# Substitutions in a nanobody directed at a nuclear transport factor 2 family protein

The target is a nuclear transport factor 2 family protein from Streptacidiphilus.

Target sequence: MNTNTTEISRNVVEAYIEALSSGRIDDAKAMFAEDATWTLGGDLPMSGTWHGRKGIFEDFLGLAFGRLDATTVALNTTNLVAVGDTVVVEWTSDATARDGGHYHQQCAGFFIVRDGLIAAVREYFDTDHARRVLFAA

Starting nanobody, numbered sequentially rather than by an antibody convention: EVQLVESGGGLVQAGGSLRLFCAASGFSISKLEMAWLRQAPGKRREWVALIDSDGSTNYADSVKDRFTISRDNAKNTVSLQMNSLKPEDTAIYFCARYALYFFNLWGQGTQVTVSS

Computed backbone of the complex, before any changes:
């Protein structure tokens, strides 16, 4: 196991989480490669692969949060494991949906670090919960 | 300690004006987007005004042309000028730090009451 590569990857993802939680959004975006991807697993309307900083932070995240009451959203990192170029992060997302339903999501993301930047994220969560709370007619 | 503290609330007659202030401590607002929100009795908290780090502003339709959000990065403050106040503007007003699509730091709020 290359502990230097692991520590670099861990530091990059931790810096991203720190920038995001501090509201330093431009710094958070800059932790991603310009051609980075974010893939949401499953079969939701927003599932699939989103390309580039704009695709990720404007299009994907806009859709993800657009069905939530932004004043109620709480995100909490619950675990982080780094091995080589891969950092696995677990977090929870708690919010009230715009129609009043309670949204409590448990998420995992595989953050792939290359050249000191996040090159790809593969995200998984309970798509049945998301469909019932956020995408029901 | 990281916090936001609102001030300037009070009782005002309809048609009147009021200026709210928000002081940030423990962090700099200069590169951040900041917001005012409000919560009327029995209603959900709603955003009122947003101001980006470059000074660009956005307003809820219900307050457009009556309210003005501004920032003073040197004093680390955000303010909300409220003109032509209506009884419907009665609420607790909150200052908040906007992080992408949600608010990750809130003040305690300041009460604004508009009487007829």
């Amino acid at each position: 196991m290359n502990t230097n590569t692991t520590e670099i990857s861990r530091n990059v993802v931790e810096a991203y989480i720190e920038a995001l939680s501090s509201g330093r959004i431009d710094d958070a975006k800059a932790m991603f490669a310009e051609d980075a991807t974010w893939t949401l697993g499953g079969d939701l309307p927003m599932s699939g692969t989103w390309h580039g900083r704009k695709g990720i932070f404007e299009d994907f995240l806009g859709l993800a949060f657009g069905r939530l009451d932004a004043t109620t959203v709480a995100l909490n990192t619950t675990n982080l494991v780094a091995v080589g170029d891969t950092v696995v992060v677990e977090w929870t997302s708690d919010a009230t949906a715009r129609d009043g339903g309670h949204y409590h999501q448990q998420c995992a993301g595989f953050f792939i670090v290359r050249d000191g930047l996040i090159a790809a994220v593969r995200e998984y969560f309970d798509t049945d919960h998301a469909r019932r709370v956020l995408f029901a007619a | 300690e990281v916090q936001l503290v609102e001030s300037g609330g009070g009782l005002v007659q309809a048609g009147g004006s009021l200026r709210l202030f928000c002081a940030a401590s423990g962090f700099s607002i200069s590169k951040l987007e900041m917001a005012w929100l409000r919560q009327a009795p029995g209603k959900r908290r709603e955003w009122v005004a947003l101001i980006d780090s470059d000074g660009s502003t956005n307003y809820a339709d219900s307050v457009k042309d009556r309210f003005t959000i501004s920032r003073d990065n040197a004093k680390n403050t955000v303010s909300l000028q409220m003109n032509s106040l209506k009884p419907e503007d009665t609420a607790i007003y909150f200052c908040a730090r906007y992080a992408l699509y949600f608010f990750n730091l809130w003040g305690q709020g300041t009460q604004v009451t508009v009487s007829s």

All structures and changes in binding described here are computed, not measured.

## 1. Leu32Asn

The Leu32Asn substitution lies in the binder's CDR1, where leucine rests against target Gly23 and Arg24. It makes for a far better predicted binder and is carried forward.

Asn32 hydrogen-bonds to the backbone of target Ser22 and Gly23. Binder Lys31 now meets target Arg24 and forms a salt bridge with Asp27, while binder Arg97 gains a hydrogen bond to the backbone of target Ser22. A small amide probably suits this exposed main chain better than a hydrocarbon, letting its neighbours settle too.

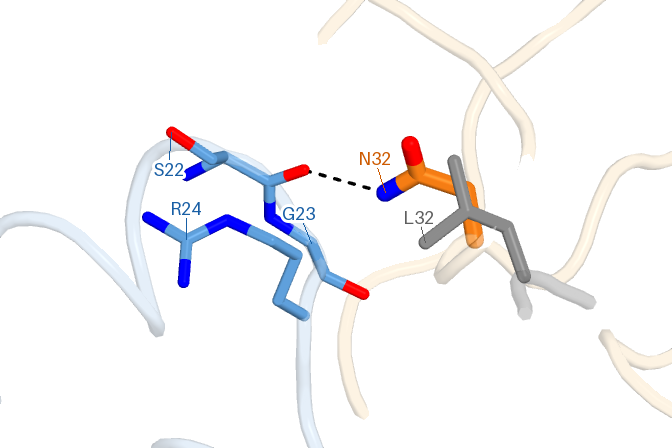
Leu32Asn, with the old side chain in gray, the new one in orange, and target Ser22, Gly23 and Arg24 in blue. Dashes in these pictures mark polar contacts in a single prediction; the discussion ignores those that don't recur across predictions.

## 2. Lys31Gly

Lys31Gly removes the CDR1 side chain that lies along target Arg24 and pairs with Asp27. The substitution sharply reduces predicted affinity relative to the best design so far, and lysine stays.

Gly31 only grazes target Gly23. Losing both the salt bridge and the packing is the likely cause, perhaps compounded by a more flexible loop.

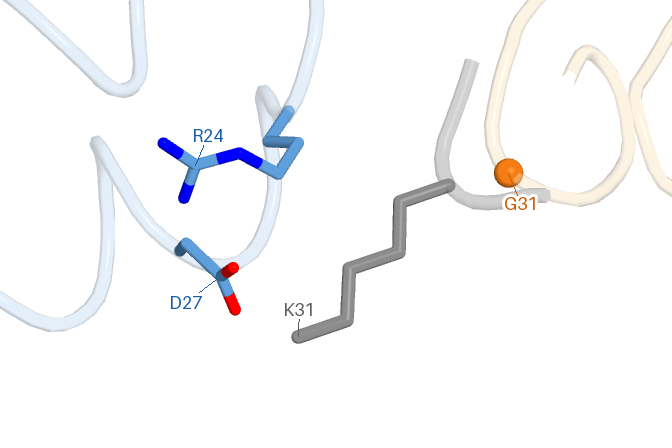
Lys31Gly beside target Arg24 and Asp27.

## 3. Asn32Pro

Asn32Pro replaces the CDR1 amide bonded to the backbone of target Ser22 and Gly23. Incorporating it is expected to reduce affinity, so the variant is set aside.

Pro32 still touches target Gly23 but cannot donate a hydrogen bond. Like the leucine side chain, it offers only nonpolar contact where polar bonding seems to be worth more.

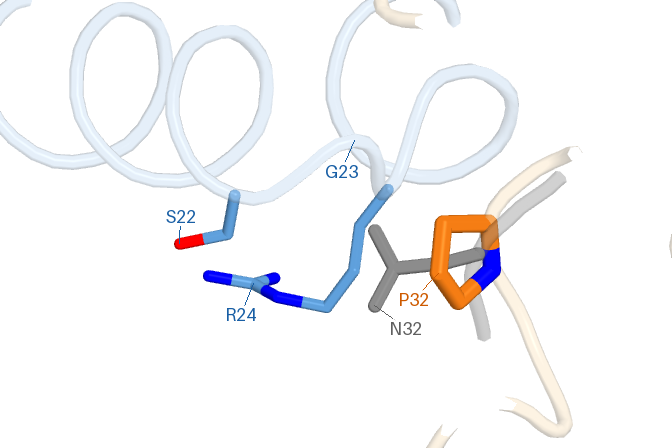
Asn32Pro beside target Ser22, Gly23 and Arg24.

## 4. Phe103Tyr

Phe103Tyr adds a hydroxyl to the CDR3 ring that sits against target Ala70 and Thr71. The resulting binder is predicted to grip far less firmly than the best design so far, and phenylalanine remains.

The variant cannot be placed reliably on the target, so its contacts offer no explanation. Possibly the hydroxyl lacks room or a polar partner.

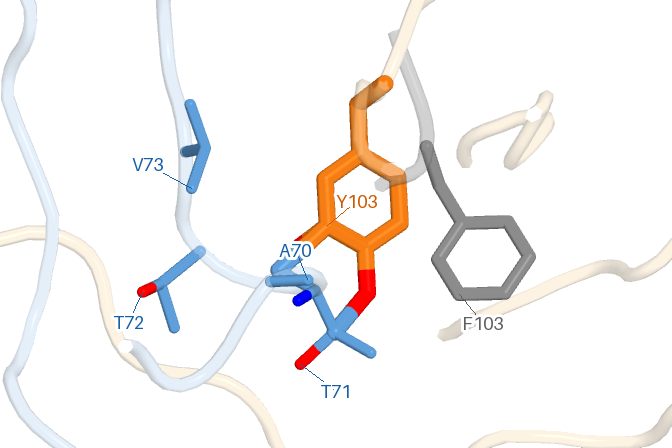
Phe103Tyr with target Ala70, Thr71, Thr72 and Val73.

## 5. Tyr101Ile

Tyr101Ile changes a CDR3 residue that hydrogen-bonds to the backbone of target Phe57 and Glu58 and covers Leu61, Gly62 and Phe65. It makes for a much worse modelled binder and is not adopted here.

No dependable bound arrangement emerges. With the rest of the binder as it stands, the smaller isoleucine may be unable to make up for tyrosine's reach and hydrogen bonds.

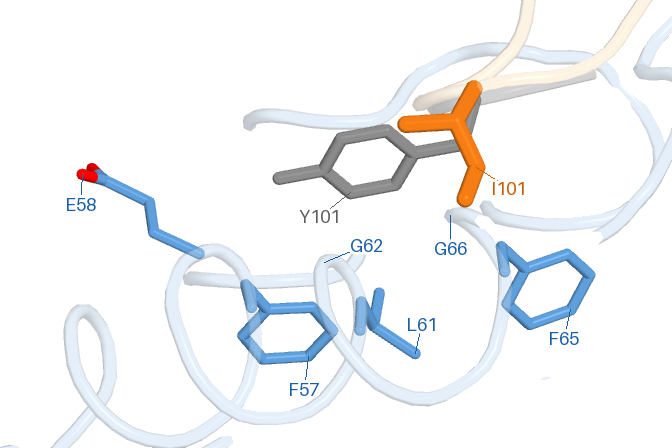
Tyr101Ile with target Phe57, Glu58, Leu61, Gly62 and Phe65.

## 6. Glu33Tyr

Glu33Tyr alters a CDR1 position with no consistent target contact. The substitution enhances computed affinity, and this variant becomes the best design so far.

Tyr33 leans on target Ile25 and hydrogen-bonds to Asp26. Binder Ser53 also gains a hydrogen bond to that aspartate, and binder Tyr98 reaches Ile25. Tyrosine plausibly serves both helix residues, offering a ring to one and a hydrogen-bond donor to the other, while removing a negative charge near an acidic surface.

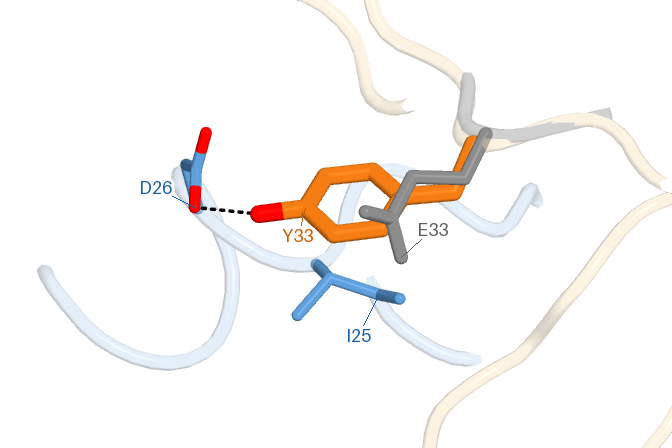
Glu33Tyr beside target Ile25 and Asp26.

## 7. Lys31Ile

Lys31Ile puts a branched hydrocarbon in place of the CDR1 lysine that engages target Arg24 and Asp27. Incorporating it is predicted to lower affinity greatly, and lysine is retained.

The binder's position becomes uncertain, leaving no contacts to interpret. Since isoleucine cannot form the salt bridge, the result suggests that nonpolar bulk is no substitute for a long, positively charged side chain.

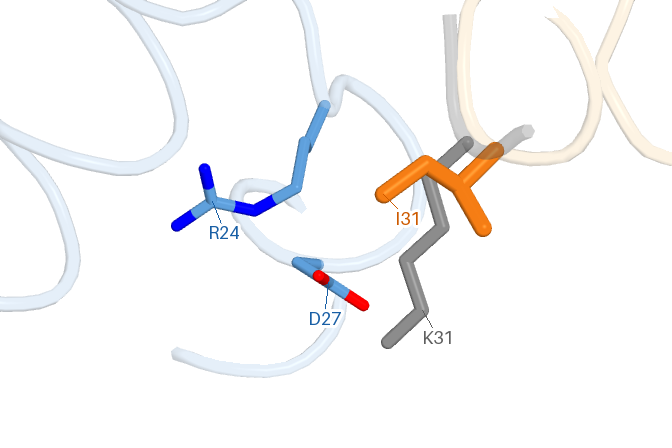
Lys31Ile beside target Arg24 and Asp27.

## 8. Phe102Trp, Phe103Ile and Asn104Tyr

This variant combines Phe102Trp, Phe103Ile and Asn104Tyr in CDR3. Beforehand, Phe102 contacts target Val73 and Leu75, Phe103 contacts target Ala70 and Thr71, and Asn104 bonds to the backbone of target Ser21. The modelled grip is far weaker than that of the best design so far, and all three are dropped.

No trustworthy complex is obtained. Larger rings may crowd the interface, or the original contacts may be missed, but no single substitution can be blamed.

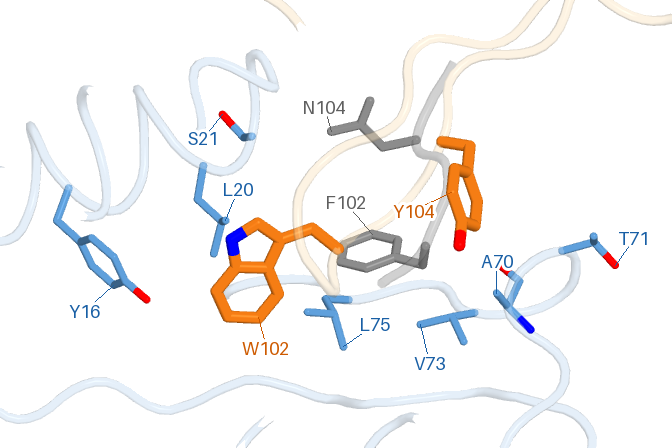
Phe102Trp and Asn104Tyr, overlaid on the earlier design's pose, with target Tyr16, Leu20, Ser21, Val73 and Leu75.

## 9. Tyr98Trp, Tyr101Ile and Phe102Asn

This variant combines Tyr98Trp, Tyr101Ile and Phe102Asn, also in CDR3. Tyr98 touches target Ile25, Tyr101 spans the target patch from Phe57 to Phe65, and Phe102 meets target Val73 and Leu75. Together the substitutions make for a better predicted binder, and all are carried forward.

Trp98 bridges target Ile25 and Ala70. Ile101 gives up tyrosine's hydrogen bonds but nestles among target Leu61, Phe65 and Leu75, while Asn102 touches target Val73 and bonds to its backbone.

Tyr101Ile fares badly alone, so context apparently matters. Isoleucine may take over the Leu75 contact that Phe102 vacates, although the binder now also carries Tyr33 and the individual contributions cannot be separated.

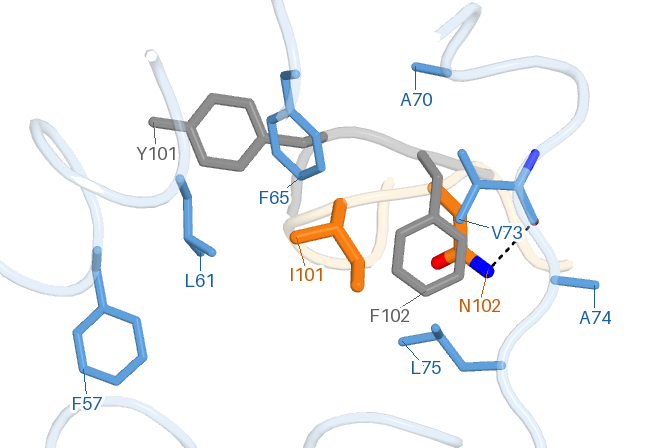
Tyr101Ile and Phe102Asn with target Phe57, Leu61, Phe65, Val73 and Leu75.

## 10. Asn102Gly

Asn102Gly deletes the CDR3 side chain at a position that contacts target Val73 and bonds to its backbone. The substitution reduces predicted affinity, so asparagine stays.

Gly102 merely brushes target Ala70 and Val73. Farther away, binder Tyr33 loses its packing against target Asp26, and binder Asn104 loses its bond to the backbone of target Leu20. Asparagine may therefore steady the wider interface as well as anchoring its own loop.

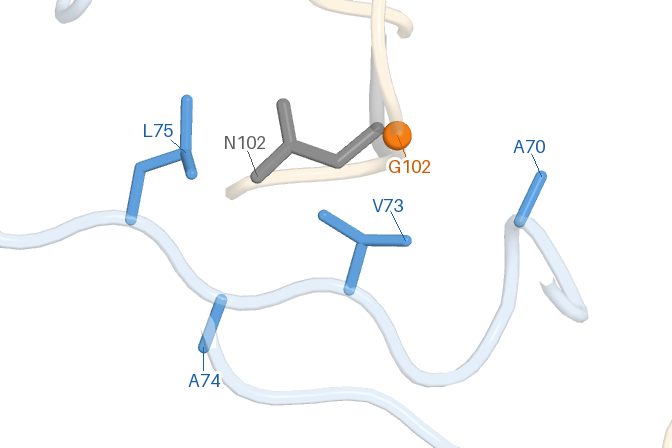
Asn102Gly with target Ala70, Val73, Ala74 and Leu75.

## 11. Ser53Met

Ser53Met replaces the CDR2 serine that hydrogen-bonds to target Asp26. Incorporating it is expected to cut affinity steeply, and the best design so far is unchanged.

The prediction settles on no clear binding geometry. Methionine's side chain cannot donate a hydrogen bond and is probably too long for this spot.

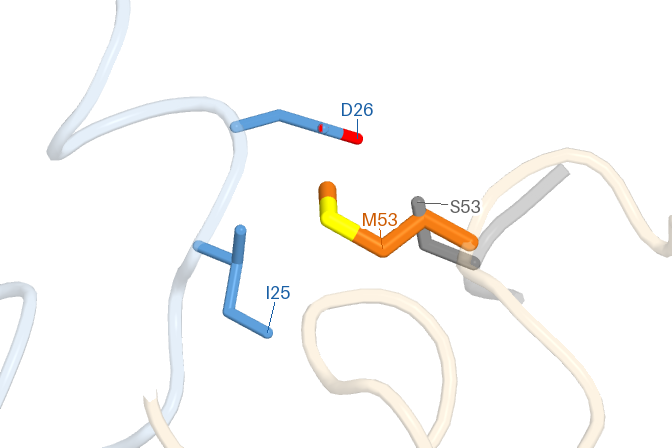
Ser53Met, overlaid on the earlier design's pose, beside target Ile25 and Asp26.

## 12. Trp98Lys

Trp98Lys exchanges the CDR3 ring system spanning target Ile25 and Ala70 for a flexible, charged chain. It yields a binder predicted to hold the target less firmly, and tryptophan is kept.

Lys98 makes only glancing contact with target Gly23 and Ile25, and binder Leu100 also loses touch with Ile25. A broad ring seems to cover this nonpolar surface, and support nearby packing, better than lysine can.

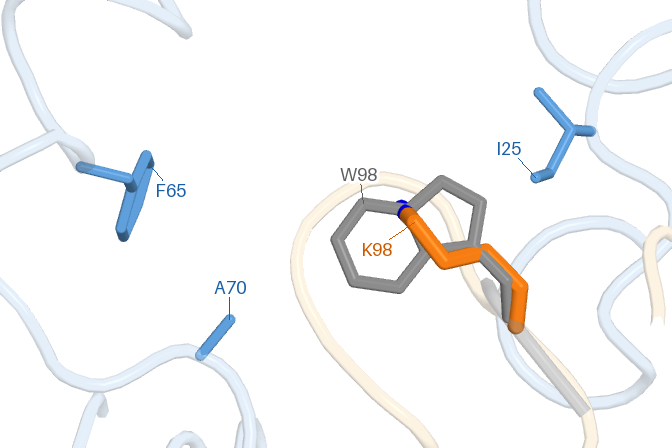
Trp98Lys with target Ile25, Phe65 and Ala70.

## 13. Trp98Ala, Ala99Tyr and Leu100Met

Trp98Ala, Ala99Tyr and Leu100Met alter consecutive CDR3 residues. Trp98 covers target Ile25 and Ala70, Ala99 skims target Leu20, Gly23 and Ile25, and Leu100 sits among target Leu20, Ile25, Phe57 and Leu61. The combination makes for a far worse computed binder and is discarded.

Its placement is too uncertain to reveal contacts. Moving bulk from position 98 to 99 while reshaping 100 could spoil the hydrophobic fit, but the variant isolates none of these effects.

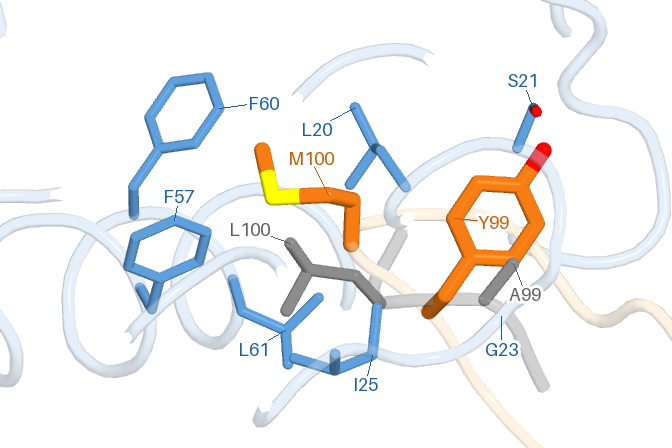
Leu100Met and Ala99Tyr with target Leu20, Gly23, Ile25, Phe57 and Leu61.

## 14. Lys31Asp

Lys31Asp reverses the charge of the CDR1 residue that lies against target Arg24 and pairs with Asp27. The substitution reduces modelled affinity and is not kept.

Asp31 still touches target Arg24 but brings a negative charge close to Asp27, presumably trading attraction for repulsion. The surviving contact with the positive arginine may explain why the penalty is milder than for glycine or isoleucine, though those variants have different backgrounds.

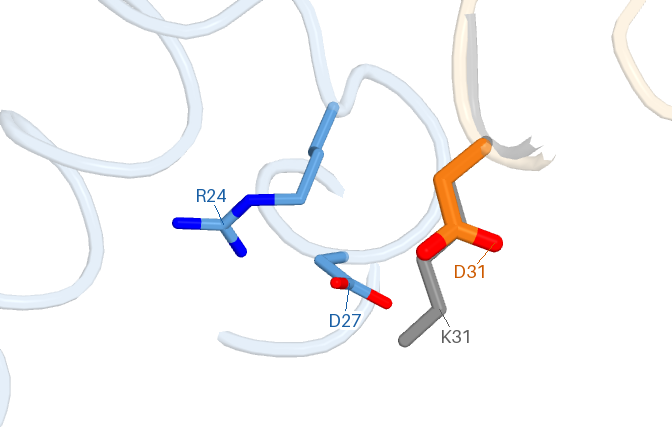
Lys31Asp beside target Arg24 and Asp27.

## 15. Ile101Asp

Ile101Asp introduces a carboxylate where the CDR3 isoleucine meets target Leu61, Phe65 and Leu75. Incorporating it is predicted to weaken binding severely, so isoleucine remains.

No reliable binding mode is found. Aspartate would probably have to shed water against this nonpolar patch with no countercharge in return.

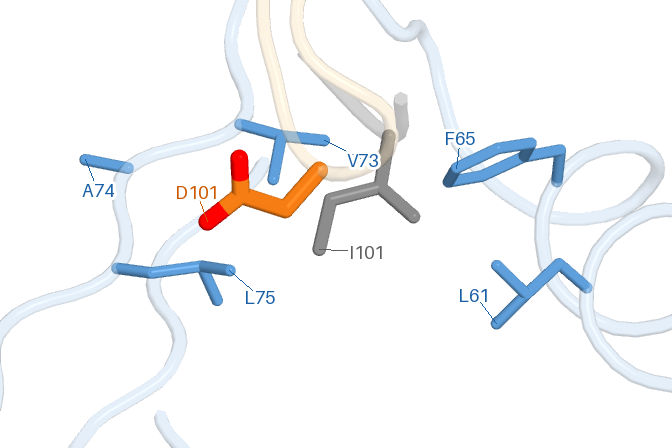
Ile101Asp, overlaid on the earlier design's pose, with target Leu61, Phe65, Val73, Ala74 and Leu75.

## The resulting design and what the predictions favor

The best design overall is variant 9, which carries Leu32Asn, Glu33Tyr, Tyr98Trp, Tyr101Ile and Phe102Asn. It is predicted to bind far better than the starting nanobody, and its interface is modelled with confidence.

Final sequence: EVQLVESGGGLVQAGGSLRLFCAASGFSISKNYMAWLRQAPGKRREWVALIDSDGSTNYADSVKDRFTISRDNAKNTVSLQMNSLKPEDTAIYFCARWALINFNLWGQGTQVTVSS

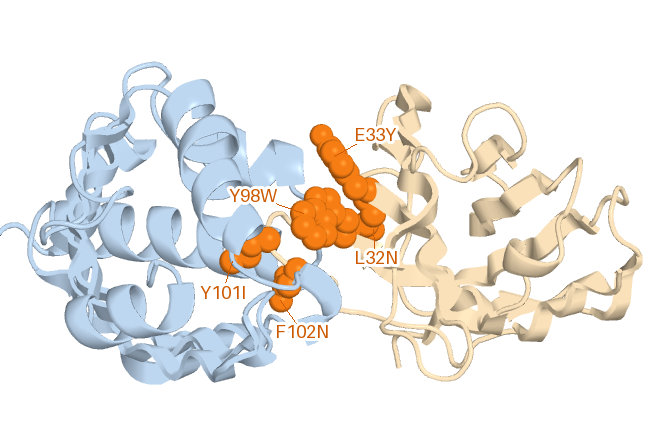
The final complex, with the target in pale blue, the binder in pale orange and the side chains that differ from the start as orange spheres.

Along target Ser22 to Asp27, the predictions favor matched polar partners on the binder: lysine at 31 for Asp27, a small amide at 32 for the backbone, and tyrosine at 33 with a small hydroxyl at 53 for Asp26.

Over the target's nonpolar surface, they favor a hydrophobic CDR3, with a broad ring at 98, leucine at 100, phenylalanine at 103 and isoleucine at 101. That isoleucine is supported only alongside Tyr33, Trp98 and the backbone-bonding Asn102, and Leu100 is never varied alone. Binder Arg97 and Asn104 add bonds to the target backbone, while framework Arg44 pairs with target Asp69 and Trp106 rests on target Thr71, though their separate contributions are untested.

The predictions disfavor glycine at 31 or 102, nonpolar side chains at 31, 32 or 53, negative charge facing target Asp27, lysine at 98, aspartate at 101, and even one added hydroxyl at 103.